Our target is a cytochrome b5 heme-binding domain-containing protein from core chlorophytes.

Here is its sequence: MSLELTLDQLKAFDGSKPEGTIYISVKGVIYDVTSGSDFYGPGSGYHIFAGKEASRALALMSLKQEDCTGNLEGLTEAQLETLASWEAKFALKYQVVGRLLQVDAEGRAVWDYSSAAC

And here is the minibinder we start from: GVERLVDRILARDGAPSPESFAELVRMARENPEEFREALRELARRARSRSRKTRGGVIMLFEMLIIKLRLYGDPATRDENIRLAEELIRELQ

Modelled complex:
Amino acid sequence: MSLELTLDQLKAFDGSKPEGTIYISVKGVIYDVTSGSDFYGPGSGYHIFAGKEASRALALMSLKQEDCTGNLEGLTEAQLETLASWEAKFALKYQVVGRLLQVDAEGRAVWDYSSAAC
Amino acid sequence: GVERLVDRILARDGAPSPESFAELVRMARENPEEFREALRELARRARSRSRKTRGGVIMLFEMLIIKLRLYGDPATRDENIRLAEELIRELQ
């Protein structure tokens, strides 16, 4: 079963609901990281990623909330390789539940994950 | 020192500030014995802490392993990675 969630809808899956469901989006792919609540749950050290698009923050190794975006502009090749390593770890450990629906009013994607090679 | 760095990291349940993370990464290259001492101390102190703190330290070690595989000094990175992996297993 594949979900399509906006950023606002994704925020609800931050572990605060009774079921404790935690989703994180990496490069627009939404992972169910509920089994990782020791890392991502309320009060845990990496909770800032819960319910967020975390791509830029993971590439930068940043724990700043403002870096929880899908914007990959200006990242170095090394930072993009860091993101790729995180992406691979998420894909091995967690189930994909859907995709991030992030388009402007004209239906165009808000972030371009394919621009990593520069 | 190592003790102050470890204290700062554990005060945040294993989620280091960017400065503390950068210090660990630099230490792994420049003073690998201190790096390994810091990892062992983090794990030792996390073992008696909450599941949240142990989870945070485990995630920190996974972040360090990623950095070491990509950018670590070939002379020391394999030993540093093996230690981090061993400590993760002990904390789980």

Every structure and outcome we discuss comes from computer prediction rather than measurement, so real binding may differ.

## Variant 1

The A15G+M59F+L70K variant is predicted to lose affinity. In the starting binder, loop residue A15 rests against the target's G45 and Y46. On helix 4, M59 nestles among the target's aromatic F39, Y40, Y46 and W86, and L70 meets target E81 and T82. The variant cannot be placed reliably on the target, and we cannot separate its edits. The starting design remains the current lead.

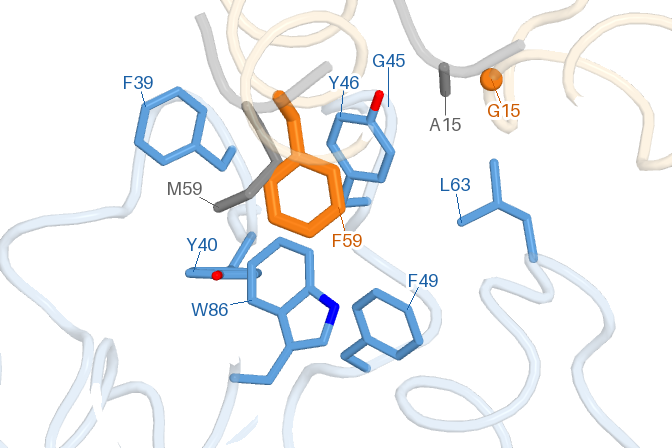
M59F and A15G, with old side chains gray, new ones orange, and target residues including F39, Y46 and W86 blue. Only one of the repeated predictions is pictured each time, with dashes for its possible hydrogen bonds; some don't hold up in repeat predictions, and the text doesn't count them.

## Variant 2

M59V+I66N+Y71F probably impairs binding, going by the prediction. All three sit on helix 4, where I66 lies against target T82, S85 and W86, and Y71 touches target A78. Shortening residue 59 or making residue 66 polar could cost hydrophobic contact, but we have no dependable pose to check.

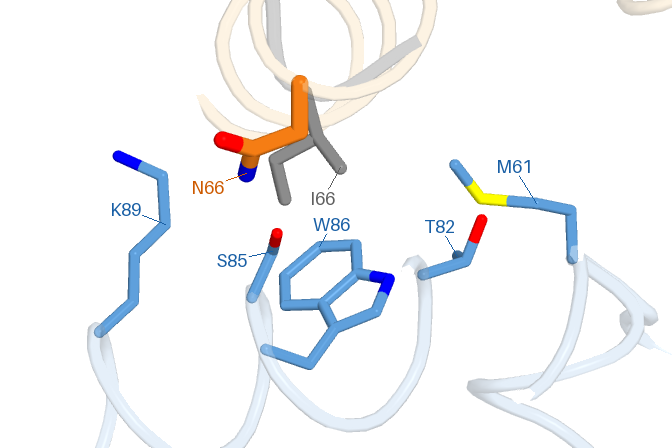
I66N laid onto the earlier pose, near target T82, S85 and W86.

## Variant 3

Versus the current lead, A15G+M59F+L70A is expected to be the weaker binder. Again, its placement is uncertain. Alanine replaces the lysine of variant 1, so that charge alone cannot explain both losses. Both variants, though, give up the leucine facing target E81 and T82, and share the other two edits.

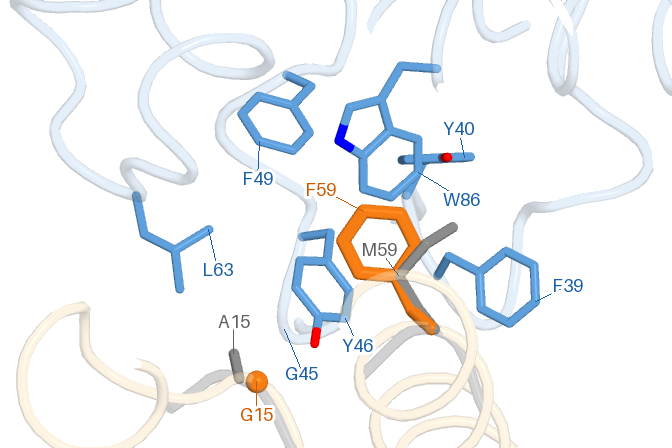
M59F and A15G laid onto the earlier pose, near target F39, G45, Y46 and W86.

## Variant 4

F21N appears detrimental to predicted binding. The binder's F21, on helix 2, leans on target M61, and with asparagine no convincing pose emerges. Aromatic rings pair well with methionine, so a small polar amide is plausibly a poor substitute.

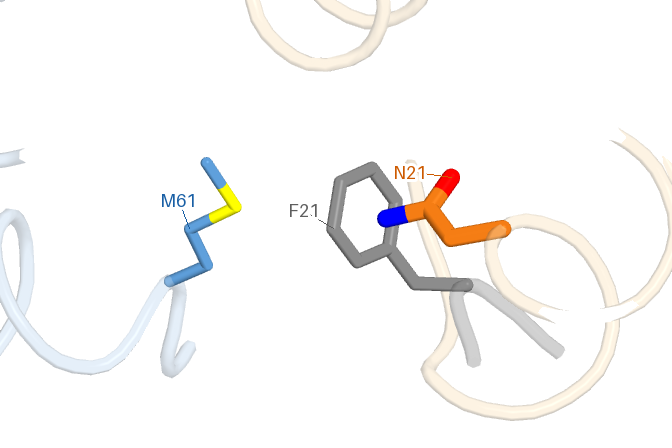
F21N beside target M61.

## Variant 5

The N80L variant is expected to keep its affinity. This position on helix 5 makes no lasting contact with the target as either residue, which fits the outcome. We keep N80.

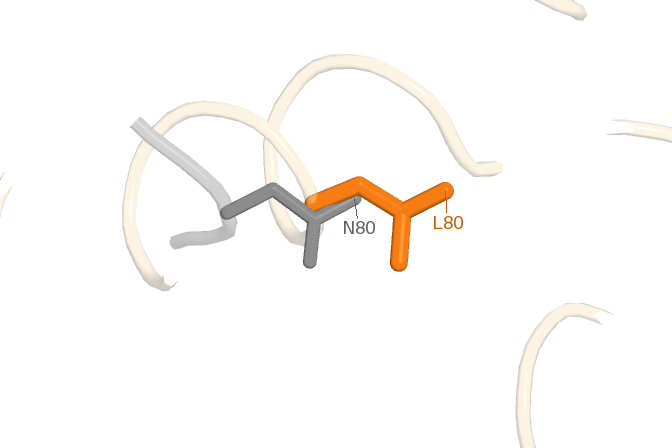
N80L, with no target residue close enough to draw.

## Variant 6

P16A+M59F+K67I makes little difference to modelled binding. Loop residue 16 only grazes target Y46 and L63 either way. F59 keeps the methionine's aromatic partners and adds target F49, while I67, like the lysine, touches target M61. So a ring can fit at 59, at least in this company, but the current lead stays.

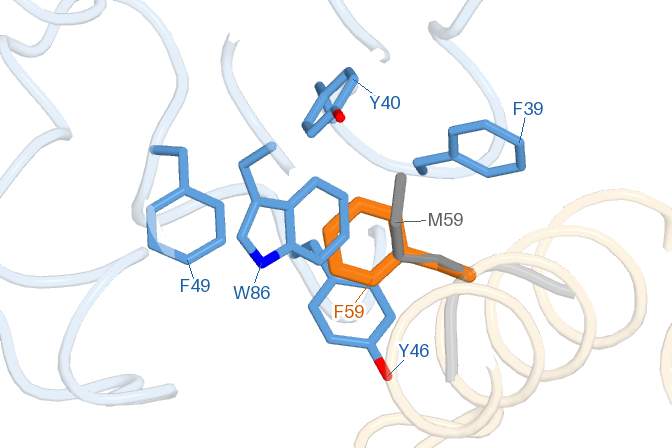
M59F among target F39, Y40, Y46, F49 and W86.

## Variant 7

Against the current lead, G14M+P16V+M59I is predicted to be a far weaker binder. The binder's G14 makes a backbone hydrogen bond to target Y46. Replacing a glycine and a proline could reshape that loop, and branched isoleucine may fit the aromatic cluster poorly. Without a trustworthy pose, both remain guesses.

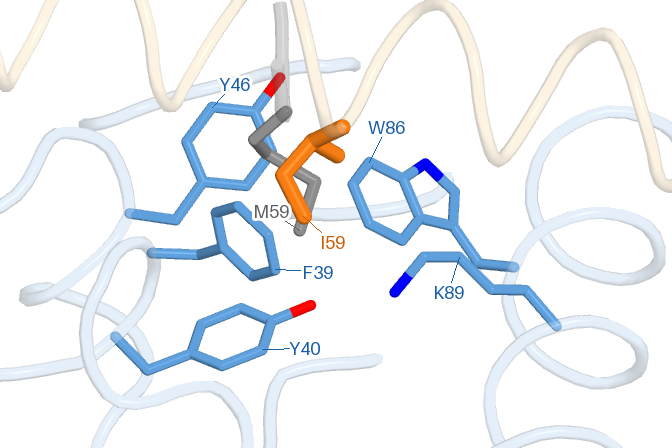
M59I near target F39, Y40, Y46 and W86.

## Variant 8

G55V appears to harm predicted binding. On helix 4, G55 just brushes target D38 and F39. The valine variant finds no reliable placement, perhaps because there is little room for a branched side chain here.

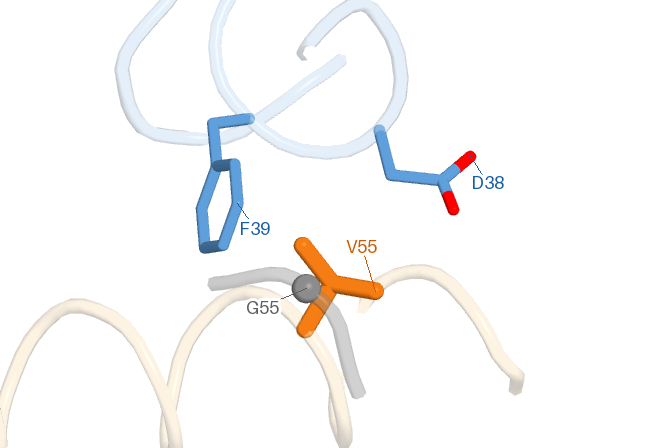
G55V beside target D38 and F39.

## Variant 9

The F21I variant suffers a large loss of predicted affinity. The ring against target M61 is gone, and so is any well-defined pose. With isoleucine and asparagine both falling short, we can infer that position 21 needs the ring's reach or flat shape, beyond simple hydrophobicity.

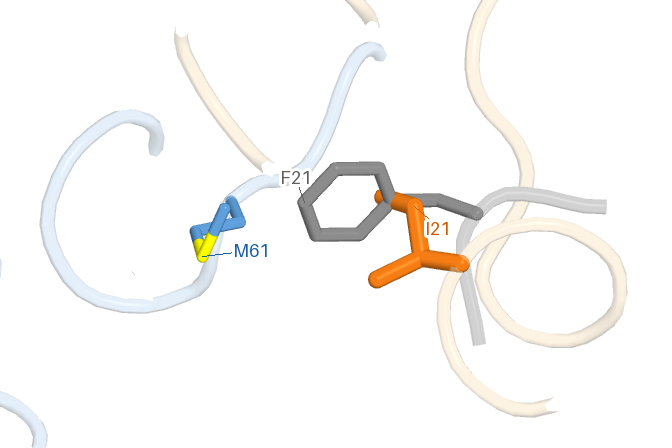
F21I beside target M61.

## Variant 10

Y71F is predicted to improve binding, and by a lot. The binder shifts its pose: where Y71 touched target A78, F71 lies against target E81 and A84. Binder M59 now reaches target K89, E62 forms a salt bridge with that lysine, and M63 meets target S85. In exchange, binder A15 leaves target G45, and binder L60 and M63 lose their contacts with target Y46.

The gain may come from this overall reseating more than from the missing hydroxyl itself. Notice that variant 2 contained the same edit, apparently outweighed by its companions. Y71F becomes the current lead.

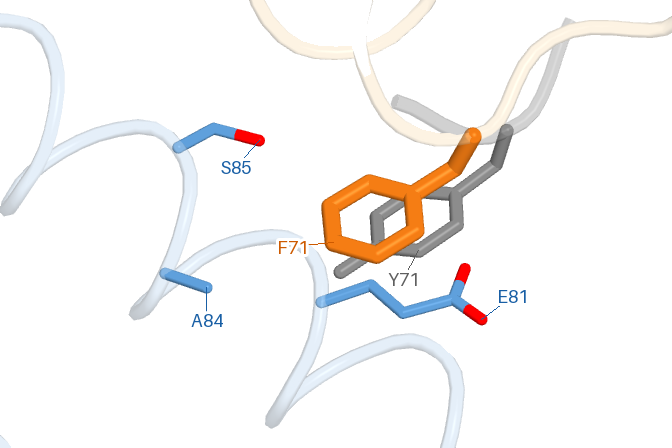
Y71F near target E81, A84 and S85, with the old binder laid onto the new pose.

## Variant 11

Versus the current lead, M59N is expected to be the weaker binder. Asparagine keeps target F39 and Y46 and hydrogen-bonds to K89, but loses the target's Y40 and W86. The new bond seemingly fails to repay that lost packing, so we retain M59.

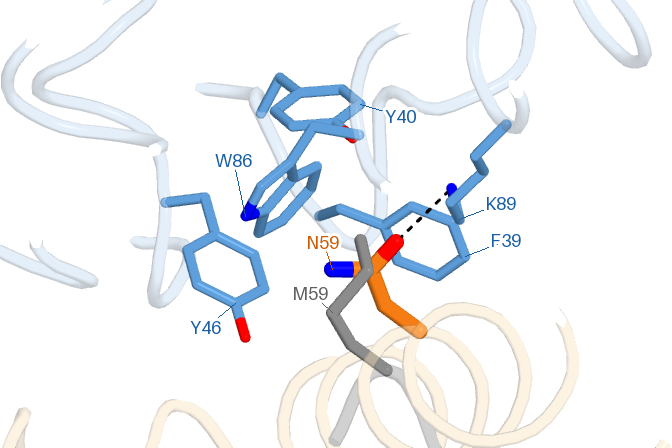
M59N amid target F39, Y40, Y46, W86 and K89.

## Variant 12

F21Y+I66V+F71N appears highly detrimental to predicted binding. Y21 keeps target M61 but loses T82, which F21 reaches in the current lead. The shorter V66 keeps target S85 but loses K89, and N71 has no stable partner. Binder K67 also loses hydrogen bonds to target A78 and T82. With losses this scattered, we cannot blame one edit.

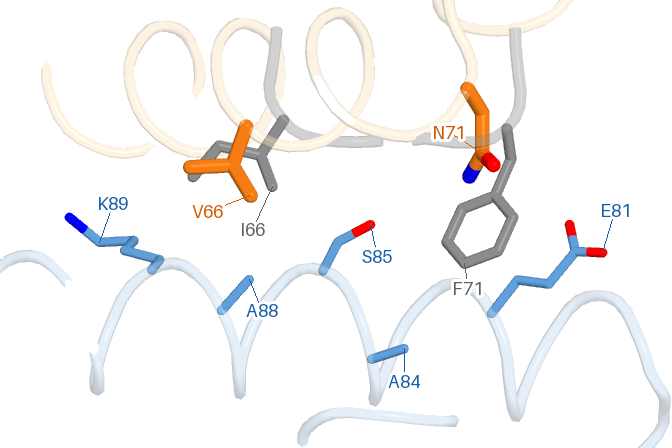
I66V and F71N facing target E81, A84, S85 and K89.

## Variant 13

The M63L variant gains predicted affinity. On helix 4, leucine retains target S85 and W86 and adds M61, while binder K67 picks up a salt bridge to target E81. The compact, branched side chain may fill this hydrophobic spot more snugly. M63L joins Y71F in the current lead.

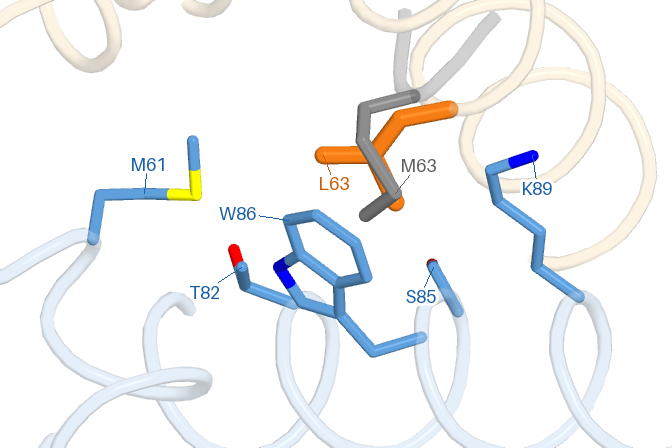
M63L near target M61, S85 and W86.

## Variant 14

R51K+K52L+G56M is predicted to impair binding severely. In the current lead, R51 forms a salt bridge with target D38, and K52 touches target S44 and hydrogen-bonds to the G43 backbone. G56 has no steady contact. A leucine side chain cannot make that hydrogen bond, and methionine may crowd position 56, but there is no credible pose to tell us which matters.

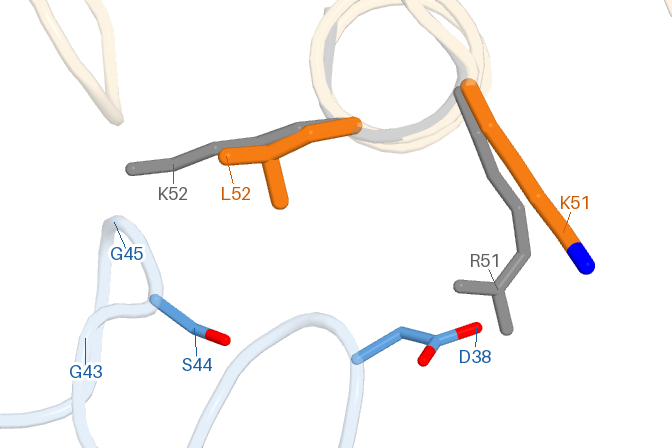
K52L and R51K laid onto the earlier pose, near target D38, G43 and S44.

## Variant 15

Versus the current lead, which now carries M63L, M59N is expected to be about as good a binder. Asparagine again hydrogen-bonds to target K89, but this time it holds the target's W86 along with F39 and Y46. That may be why an edit that hurt earlier is tolerated here. We do not carry it forward.

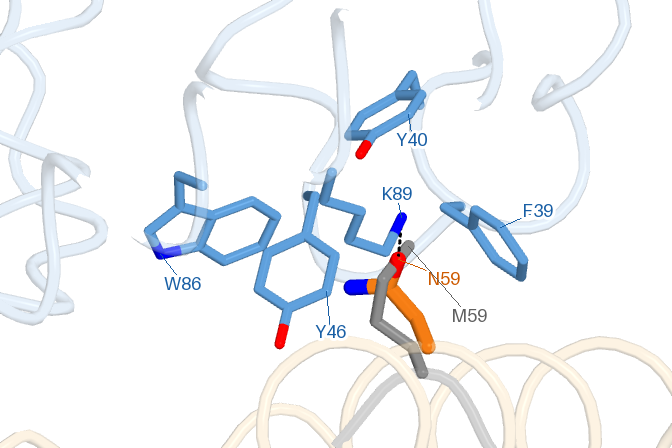
M59N beside target F39, Y46, W86 and K89.

## Variant 16

P16L appears very damaging to predicted binding. Proline rests on target M61 in the current lead, whereas leucine meets target Y46. Meanwhile, binder A15 loses target Y46, F21 loses target T82, and K52 loses its bond to target G43. Proline's rigidity may help arrange this loop, although alanine was tolerated in variant 6, so leucine's bulk could also be the trouble.

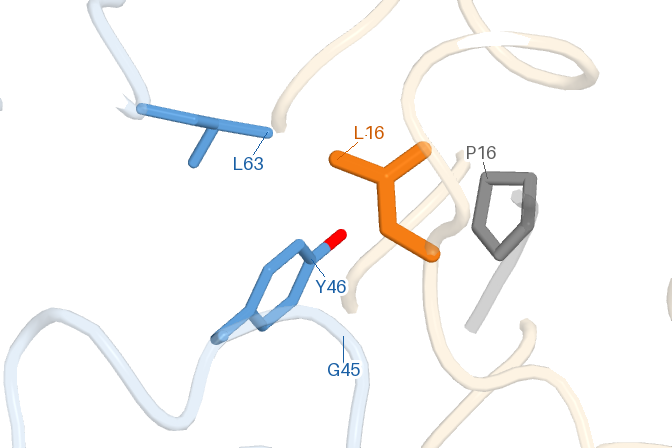
P16L near target G45, Y46 and L63, with the old binder laid onto the new pose.

## Variant 17

The A15F+M59F+K67R variant is predicted to gain affinity. Where A15 touched only target Y46, F15 also covers the target's F39 and G45. F59 keeps the methionine's partners. R67 preserves the salt bridge to target E81 and hydrogen bonds to target T82 and the A78 backbone, and adds contact with target S85.

Elsewhere, binder K52 leaves target S44, and E62 loses a salt bridge to target K93. Extra aromatic packing plausibly outweighs that, though no edit earns the credit alone. All three enter the current lead.

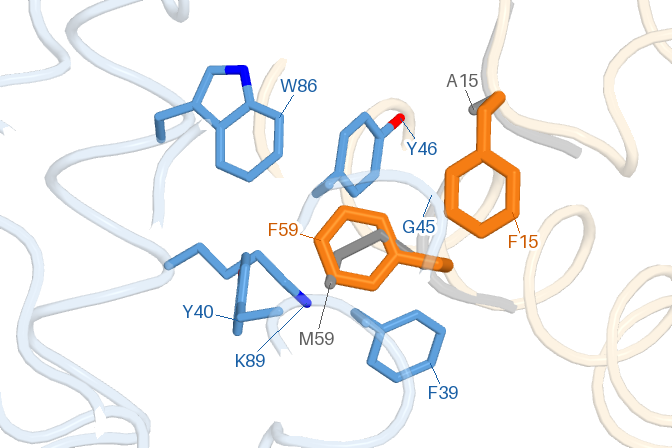
M59F and A15F against target F39, G45, Y46 and W86.

## Variant 18

F71Y makes no real difference to modelled binding. Both rings lie against target E81 and A84, so the hydroxyl seems acceptable in this setting. That fits the idea that the earlier gain came from reseating the binder. We keep F71.

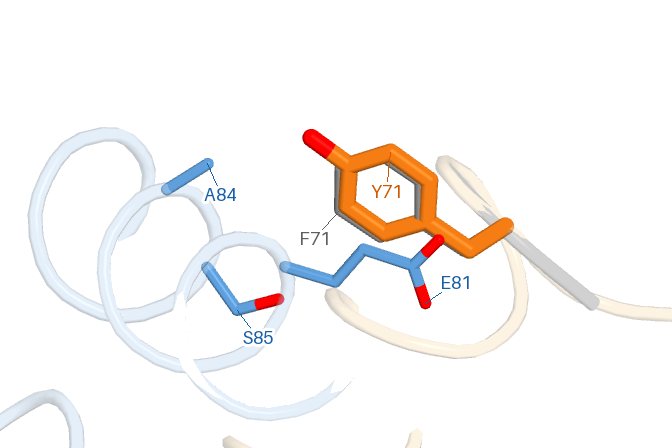
F71Y beside target E81, A84 and S85.

## Variant 19

Compared with the current lead, E62Q+L63Y+F71H is predicted to be a much weaker binder. Neutral Q62 gives up the salt bridge to target K89, Y63 loses target M61, and H71 loses target A84. The pose shifts, and binder F15, F21 and R67 each shed a contact too. Lost charge pairing and poorer fit may both contribute.

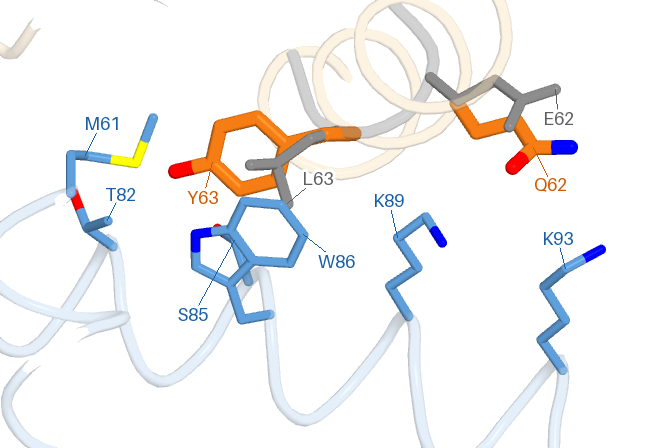
L63Y and E62Q near target M61, W86, K89 and K93.

## What this target wants

The best design overall is variant 17, which carries A15F+M59F+M63L+K67R+Y71F. Its interface is modelled with confidence, and it is predicted to bind far better than the start.

Here is its sequence: GVERLVDRILARDGFPSPESFAELVRMARENPEEFREALRELARRARSRSRKTRGGVIFLFELLIIRLRLFGDPATRDENIRLAEELIRELQ

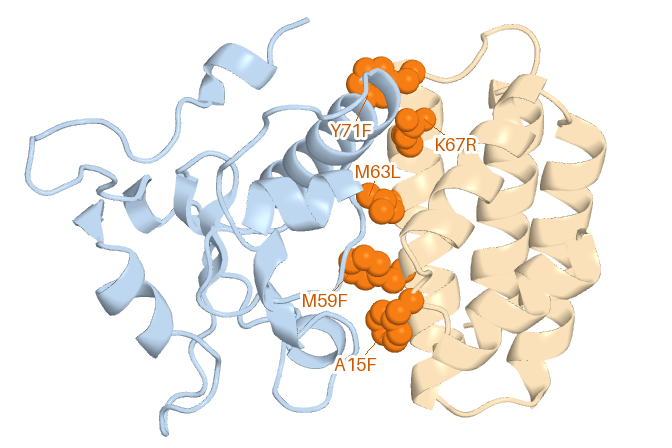
The whole final complex, with the target pale blue, the binder pale orange, and side chains that differ from the start as orange spheres.

So what do the predictions favor? First, cover the target's aromatic cluster around F39, Y46 and W86. Phenylalanines at binder positions 15 and 59 do this, although their benefit appears only in combination with K67R, and methionine also serves at 59. Next, surround target M61 with the binder's P18, a phenylalanine at 21 and a leucine at 63.

Along the target helix from A78 to K89, the predictions favor mixed chemistry. The binder offers an acid at 62 for target K89, isoleucine at 66 against target S85 and K89, a long basic side chain at 67 for target E81 and T82, and a six-membered aromatic ring at 71 over target E81 and A84.

They argue against removing the ring at binder position 21, placing leucine at 16 or placing valine at 55, while asparagine at 59 is neutral at best. More tentatively, since these edits came in groups, they discourage replacing G14, disturbing R51, K52 and G56, neutralizing E62, or making positions 63, 66 and 71 markedly more polar.